Q: A glutamate on a target helix is touched by both antibody chains at once. What are the molecules?

A: The target is a putative Se/S carrier protein-like domain from Treponema, and the binder is an antibody Fv. All structures and binding effects here are computed, not measured.

Q: The target sequence is: MKNYYVFLPDSKTALKLYGLIKKEGIKCTMAPTPREAEACCGVSILYYDFSDTDKIKEIIEEEGIKISKFWESEKIFNPERNKFC

The starting Fv is: VH: DVQLQESGPSLVKPSQTLSLTCSVTGDSISSRRWSWIRKFPGNRLEYMGYVRDGGSTFYNPSLKSRISITRDTSKNQYYLDLNSVTTEDTATYYCANRRLRYWGQGTLVTVSA VL: DIVLTQSPATLSVTPGNSVSLSCRASQSFDTSTHWYQQKSHESPRLLIKYDDELESGIPSRFRGRGRGTRFRLSINSVETEDFGMYFCQQLHGGLYTFGGGTKLEIK

Folding the sequences together gives this model.
Amino acid sequence: MKNYYVFLPDSKTALKLYGLIKKEGIKCTMAPTPREAEACCGVSILYYDFSDTDKIKEIIEEEGIKISKFWESEKIFNPERNKFC
Amino acid sequence: DVQLQESGPSLVKPSQTLSLTCSVTGDSISSRRWSWIRKFPGNRLEYMGYVRDGGSTFYNPSLKSRISITRDTSKNQYYLDLNSVTTEDTATYYCANRRLRYWGQGTLVTVSA
Amino acid sequence: DIVLTQSPATLSVTPGNSVSLSCRASQSFDTSTHWYQQKSHESPRLLIKYDDELESGIPSRFRGRGRGTRFRLSINSVETEDFGMYFCQQLHGGLYTFGGGTKLEIK
Repeated sequence: MKNYYVFLPDSKTALKLYGLIKKEGIKCTMAPTPREAEACCGVSILYYDFSDTDKIKEIIEEEGIKISKFWESEKIFNPERNKFC
Repeated sequence: DVQLQESGPSLVKPSQTLSLTCSVTGDSISSRRWSWIRKFPGNRLEYMGYVRDGGSTFYNPSLKSRISITRDTSKNQYYLDLNSVTTEDTATYYCANRRLRYWGQGTLVTVSA
Repeated sequence: DIVLTQSPATLSVTPGNSVSLSCRASQSFDTSTHWYQQKSHESPRLLIKYDDELESGIPSRFRGRGRGTRFRLSINSVETEDFGMYFCQQLHGGLYTFGGGTKLEIK
């Protein structure tokens, strides 16, 4: 399984999108941009089900939210595993 | 699956108000945007406006103050009122949602004396 | 305001041939282009979203591309079920703008 990200330019934008995604009942969390993605600086929203990507894109476009890109990890990333890193 | 169904009169006289209902199943109209679009003879599509979560609205400037879009979340319905119609408002009217992915079947409204 | 100009207005094609439909925006906003198909007596159907992504259930013979102000919809090996109207669409400032449409008809 993979982890899925949407990269955002700043924390304010990320918090706005996060609230909108949570309102739709989509499992997600705010996370630092993964180092392996080579994206400089920023906040991301981590989500776990690729089928949610369409709804997230709809929200982004409807609300005029600026994002950097969508990105996916090659490995399963469990938020609870990160608590000890 | 989201389903949308337009209903209302098929004939309206000039200067009257055109009033349509969109009934929605498979999703709640309390969230996101719920739109009205029309297609004129000659196949031109015109976006009319939406009502969104929280009840606020957006209207195409071309329709100015003639348009009102309202909703009743308890019935899961939303409504179009278009005032002071003329024969130029004759069109097929559609309701739609989710980035215009789900559309109703459309209802032809003819404006004539 | 965005104006989307589609060309040609009508495109006649023999099934099996490929076609390309054009959509030009009057100015470049940082927004995506989407494509809809409408057959006779049907509601519009989303084909291509976000410039180049196929909507679920849409055959792979449909392909979107473009950047800036110029966008295209390609149909490889047109089938008889593909005839009808095609519209491009953009969203900016709350307004969903449609192009004037291209009618795809049998030659």

How do they meet?

A: Numbering is sequential along each chain; binder residues carry VH or VL, and unlabelled ones are the target's. That glutamate is E61, on an acidic helix with D54, E58 and E62. VH arginines form salt bridges along this face, while VL H34, Y50 and L91 surround E61. K57 and I60 share the helix, and a loop bearing K66 and I67 follows. Each mutant is compared with the parent sequence, the best design so far.

Q: What would you expect VH R52S, VH R98G and VL E55M together to do to binding?

A: Probably weaken it greatly, with no reliable pose predicted. VH R52 in CDR-H2 pairs with E63, and VH R98 in CDR-H3 with E58, while VL E55 in CDR-L2 has no steady contact. Removing two positive charges from beside an acidic surface is a plausible cause, though no substitution is isolated.

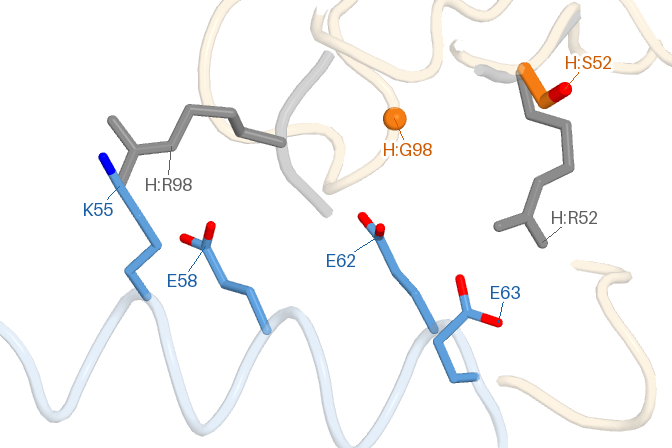
VH R98G and R52S overlaid on the parent pose near E58, E62 and E63, with old side chains gray, new ones orange and target residues blue. These views use one predicted model apiece and draw its polar contacts as dashes; only those that persist from model to model count as bonds in the text.

Q: Is combining VH S28D, VL S32F and VL H92F expected to enhance or reduce affinity?

A: Expected to do neither. In CDR-L1, VL S32 only grazes E61, whereas phenylalanine rests against K57 and E61. The other positions, in CDR-H1 and CDR-L3, hold no steady contact before or after. Elsewhere VH R98 gains a salt bridge to E62, but VH bridges to E63 and K23 disappear, so gains and losses may cancel.

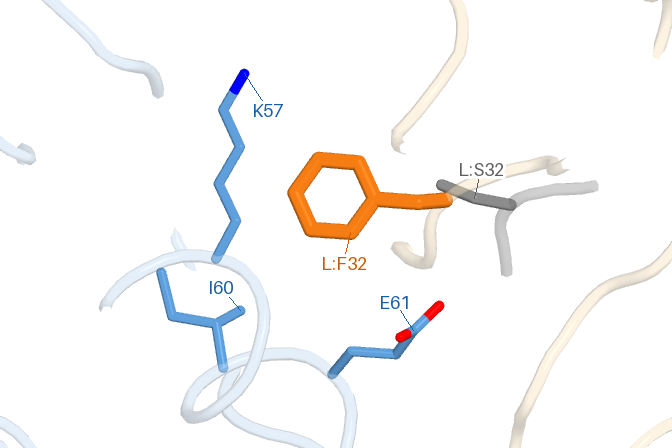
VL S32F beside K57, I60 and E61.

Q: Can I order VL Y50W with VL L91F without worrying about losing binding?

A: No, predicted binding drops sharply, and the model cannot place the Fv. VL Y50 in CDR-L2 hydrogen-bonds to the backbone of K57 and E58 and lies against K57 and E61; VL L91 in CDR-L3 also touches E61. Tryptophan lacks the tyrosine hydroxyl, and two larger side chains may crowd the helix.

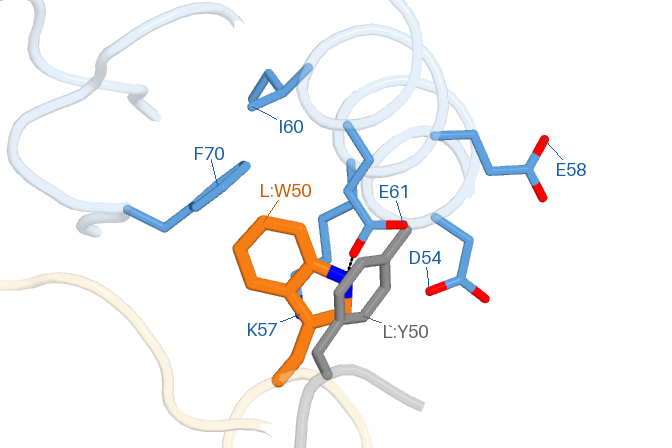
VL Y50W among D54, K57, E58, I60, E61 and F70.

Q: Tag the prediction for VL S32F alone: better, worse or tie.

A: Tie. The ring reaches K57, I60 and E61, covering nonpolar surface that serine cannot. However, VH R32 leaves E24, VH R33 loses its hydrogen bond to the E62 backbone, and VH R52 parts from E63, which may offset the gain.

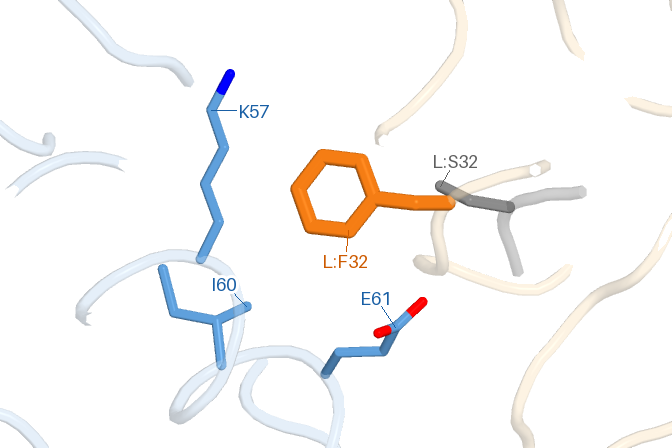
VL S32F with K57, I60 and E61.

Q: True or false: VL L91V with VL Y96T is predicted to make a weaker binder.

A: True, it is modelled as weaker. Both sit in CDR-L3. Valine still touches E61, but threonine loses the tyrosine's faint contact with E62, and the pose shifts. VH R33 trades its backbone hydrogen bond for a salt bridge with E62, and VH R32 loses E24 and E58. The smaller pair may support the helix less well.

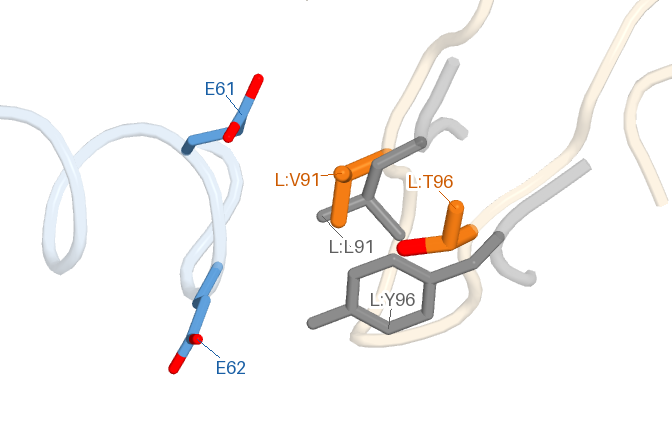
VL L91V and Y96T near E61 and E62.

Q: Summarise the binding consequence of VH R52N with VL E53Y.

A: Greatly reduced predicted binding, with no dependable pose. VH R52 bridges to E63, and VL E53 in CDR-L2 bridges to K57, although it also lies near the like-charged D54. Neutral replacements can keep neither bridge, which probably outweighs any relief from that repulsion.

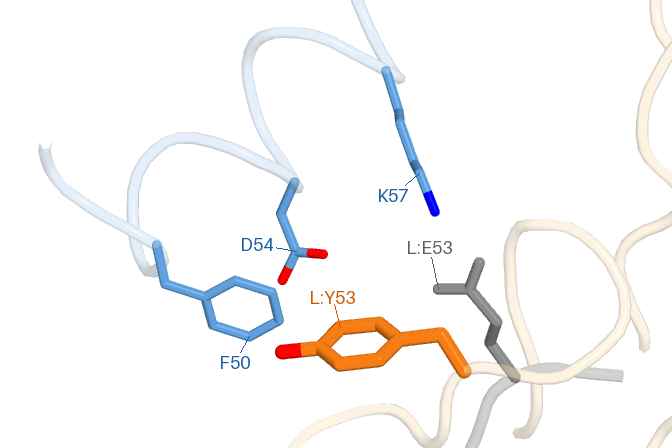
VL E53Y near F50, D54 and K57.

Q: What do you expect from VH S31G with VH R99Q?

A: Probably much weaker binding; the complex becomes uncertain. VH S31 in CDR-H1 merely brushes E24. VH R99 in CDR-H3 lies along E58 and E61, pairs with E61 and makes a backbone hydrogen bond to E62. Losing its charge is the likelier cause, though the glycine may contribute.

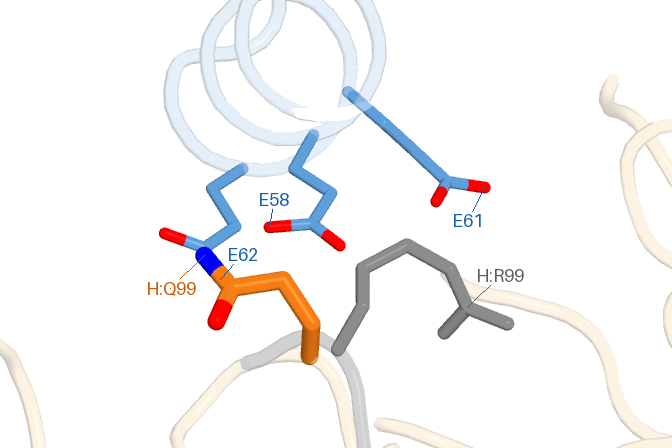
VH R99Q overlaid on the parent pose beside E58, E61 and E62.

Q: Is VL D30F expected to be affinity-enhancing or affinity-reducing?

A: Expected to be strongly reducing, with no trustworthy pose. This CDR-L1 aspartate has no steady target contact, so the contacts do not explain the result.

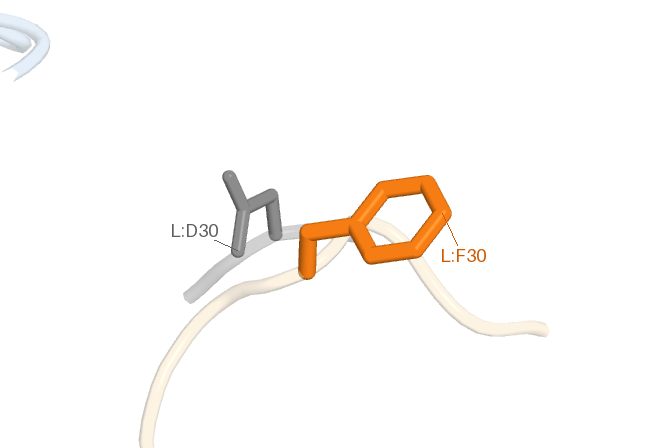
VL D30F overlaid on the parent pose, with no target residue close enough to draw.

Q: Can I order VH R52S, R98G and R101Y together and expect to keep binding?

A: No, binding likely falls steeply, and no clear pose emerges. Besides the bridges to E63 and E58, this removes those from VH R101 in CDR-H3 to D54 and E58. Stripping three arginines presumably leaves too little charge to complement the helix.

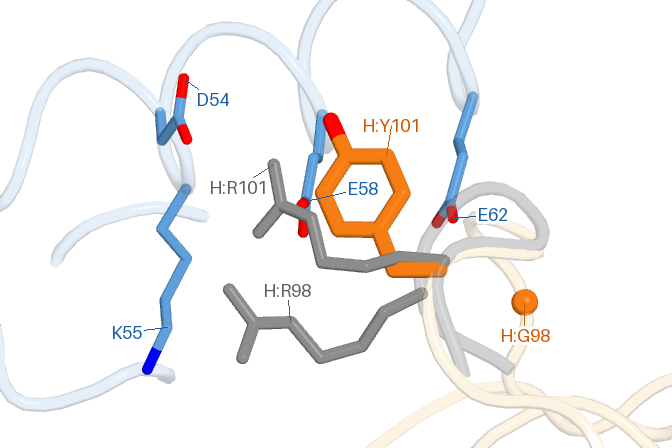
VH R98G and R101Y overlaid on the parent pose near D54, K55, E58 and E62.

Q: Tag VL L91F alone as better, worse or tie.

A: Far worse in the prediction, without a settled pose. Leucine sits against E61, and the bulkier ring may not fit there with these neighbours. This substitution could therefore account for the earlier drop with VL Y50W, leaving the tryptophan's own effect unknown.

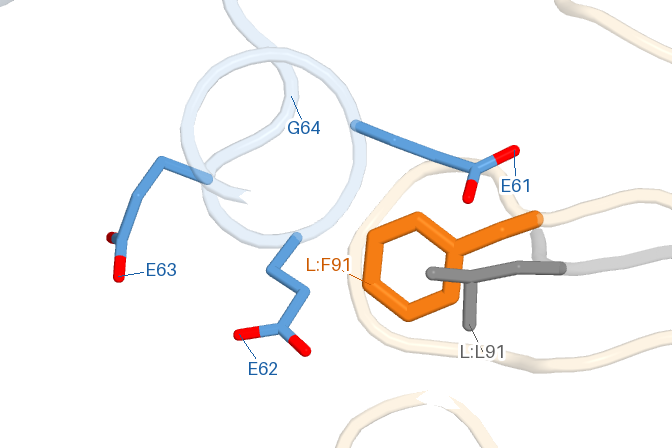
VL L91F beside E61, E62, E63 and G64.

Q: True or false: combining VL D30F, S32F and L91F weakens predicted binding.

A: False, it is predicted to bind more strongly and becomes the parent sequence. VL F30 reaches K66, where aspartate had no steady contact. VL F32 covers K57, I60 and E61, and VL F91 touches E62 as well as E61. VH R33 swaps its backbone hydrogen bond for a salt bridge with E62, while VH R32 loses E24 and E58. Alone, these substitutions are neutral or very damaging in the predictions, so they appear to cooperate, perhaps by settling the helix against a continuous nonpolar surface.

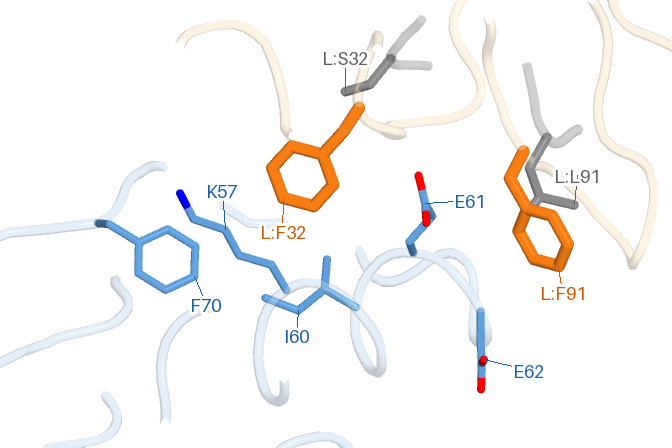
VL S32F and L91F with K57, I60, E61, E62 and F70.

Q: Summarise what VL F30S, H34F and F91Y together do to binding.

A: Sharply reduced binding is predicted, and the pose is unresolved. Serine removes the ring touching K66. Phenylalanine at VL 34 in CDR-L1 cannot make the histidine's hydrogen bond to E61, and tyrosine adds a hydroxyl beside E61 and E62. Any of these could be responsible.

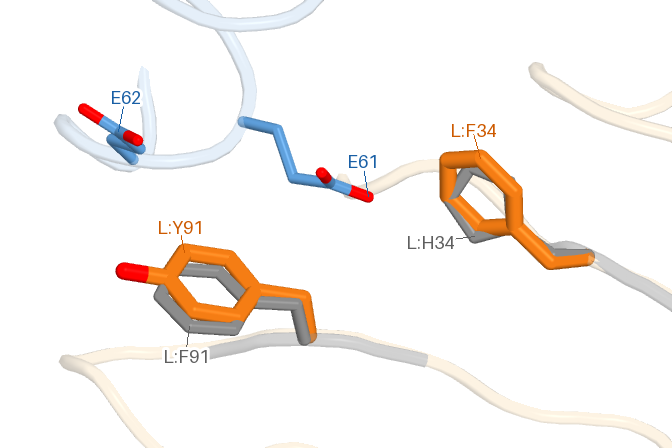
VL F91Y and H34F overlaid on the parent pose near E61 and E62.

Q: What would you expect VH D53K to do to binding, if anything?

A: Probably strengthen it, and this mutant becomes the parent sequence. At this stage neither aspartate nor lysine holds a steady contact from this CDR-H2 position. VH R33 gains a bridge to E58, while VH R98 loses its own but also leaves the like-charged K55. The charge reversal may suit the acidic target at a distance.

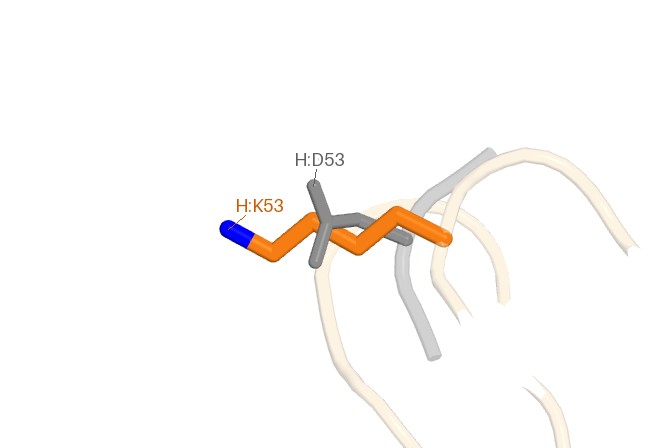
VH D53K, with no target residue close enough to draw.

Q: Is VH F58Y with VL F91L expected to enhance or reduce affinity?

A: Expected to enhance it, and both enter the parent sequence. VH 58 in CDR-H2 makes no steady contact with either ring. The restored VL L91 keeps contact with E61 and E62, and VL F30 extends to I67. Neither substitution can take sole credit, but a ring at VL 91 is evidently dispensable here.

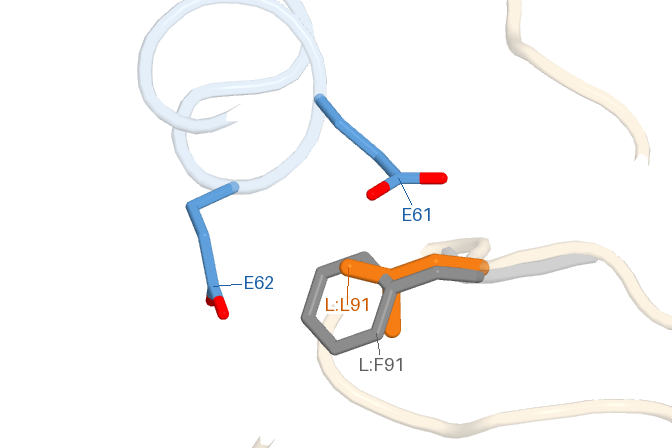
VL F91L beside E61 and E62.

Q: Can I order VL F30D with VL F32I without risking binding?

A: No, binding likely drops a long way, with no credible pose. VL F30 now lies against I60, K66 and I67, and VL F32 against K57, I60 and E61. Aspartate puts charge by two isoleucines, and the shorter, branched VL I32 probably cannot cover what the ring does.

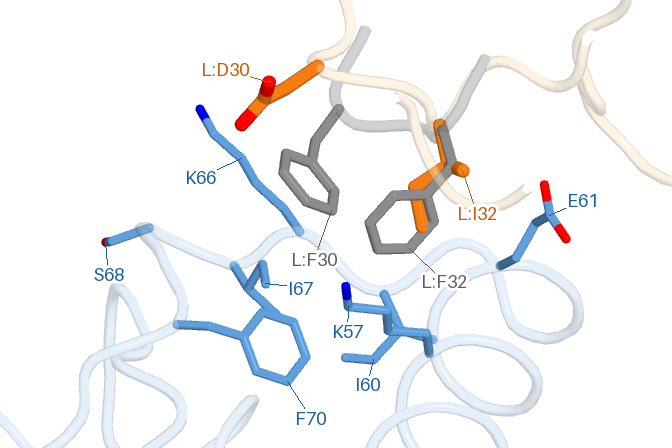
VL F30D and F32I overlaid on the parent pose near K57, I60, E61, K66 and I67.

Q: Tag VL F29D, F30D and F32I together: better, worse or tie.

A: Far worse by prediction, again with no firm placement. VL F29 in CDR-L1 has no steady target contact, and the same two contacting rings are removed. That pair already suffices for a large predicted loss, so little can be said about VL F29D.

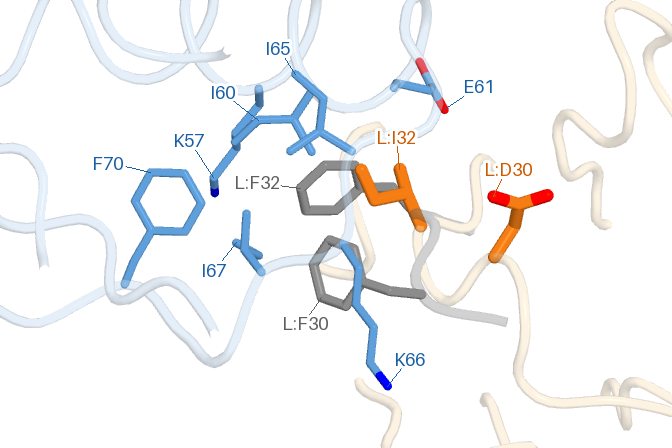
VL F32I and F30D overlaid on the parent pose near K57, I60, E61, K66 and I67.

Q: Which design comes out best?

A: The one carrying VH D53K, VH F58Y, VL D30F and VL S32F. Its predicted binding is far better than the start's, with a confidently modelled interface. Its sequence is: VH: DVQLQESGPSLVKPSQTLSLTCSVTGDSISSRRWSWIRKFPGNRLEYMGYVRKGGSTYYNPSLKSRISITRDTSKNQYYLDLNSVTTEDTATYYCANRRLRYWGQGTLVTVSA VL: DIVLTQSPATLSVTPGNSVSLSCRASQSFFTFTHWYQQKSHESPRLLIKYDDELESGIPSRFRGRGRGTRFRLSINSVETEDFGMYFCQQLHGGLYTFGGGTKLEIK

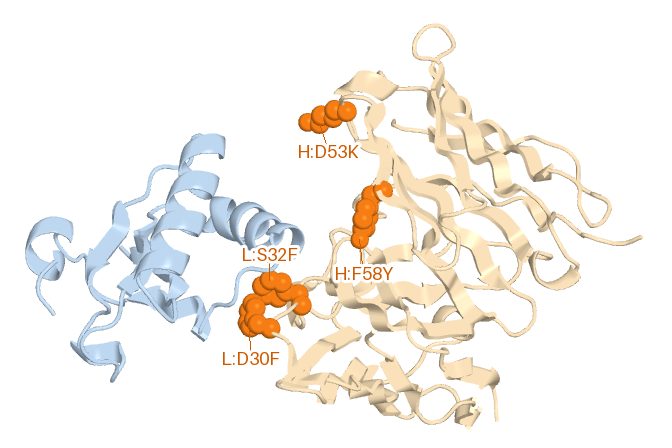
The final complex, with the target pale blue, the binder pale orange and side chains differing from the start as orange spheres.

Q: What does this target want from a binder?

A: The predictions favor positive charge facing the acidic helix: VH R99 pairs with E61 and E62, VH R33 and R98 with E62, and framework VL K49 with D54. Around E61 they favor a hydrogen-bonding VL H34 and a medium nonpolar VL L91. VL Y50 lies along D54, K57 and E58, and VL E53 pairs with K57. They also favor phenylalanines at VL 30 and 32 together, covering I60, I67 and the stems of K57 and K66; neither helps alone. Away from direct contact, they prefer lysine to aspartate at VH 53.

They argue against stripping the VH arginines, shrinking VL 91 and 96 together, or giving up the paired CDR-L1 rings. A bulky residue should be judged with its neighbours, since the same ring can lower predicted binding alone and belong to an improved design in combination.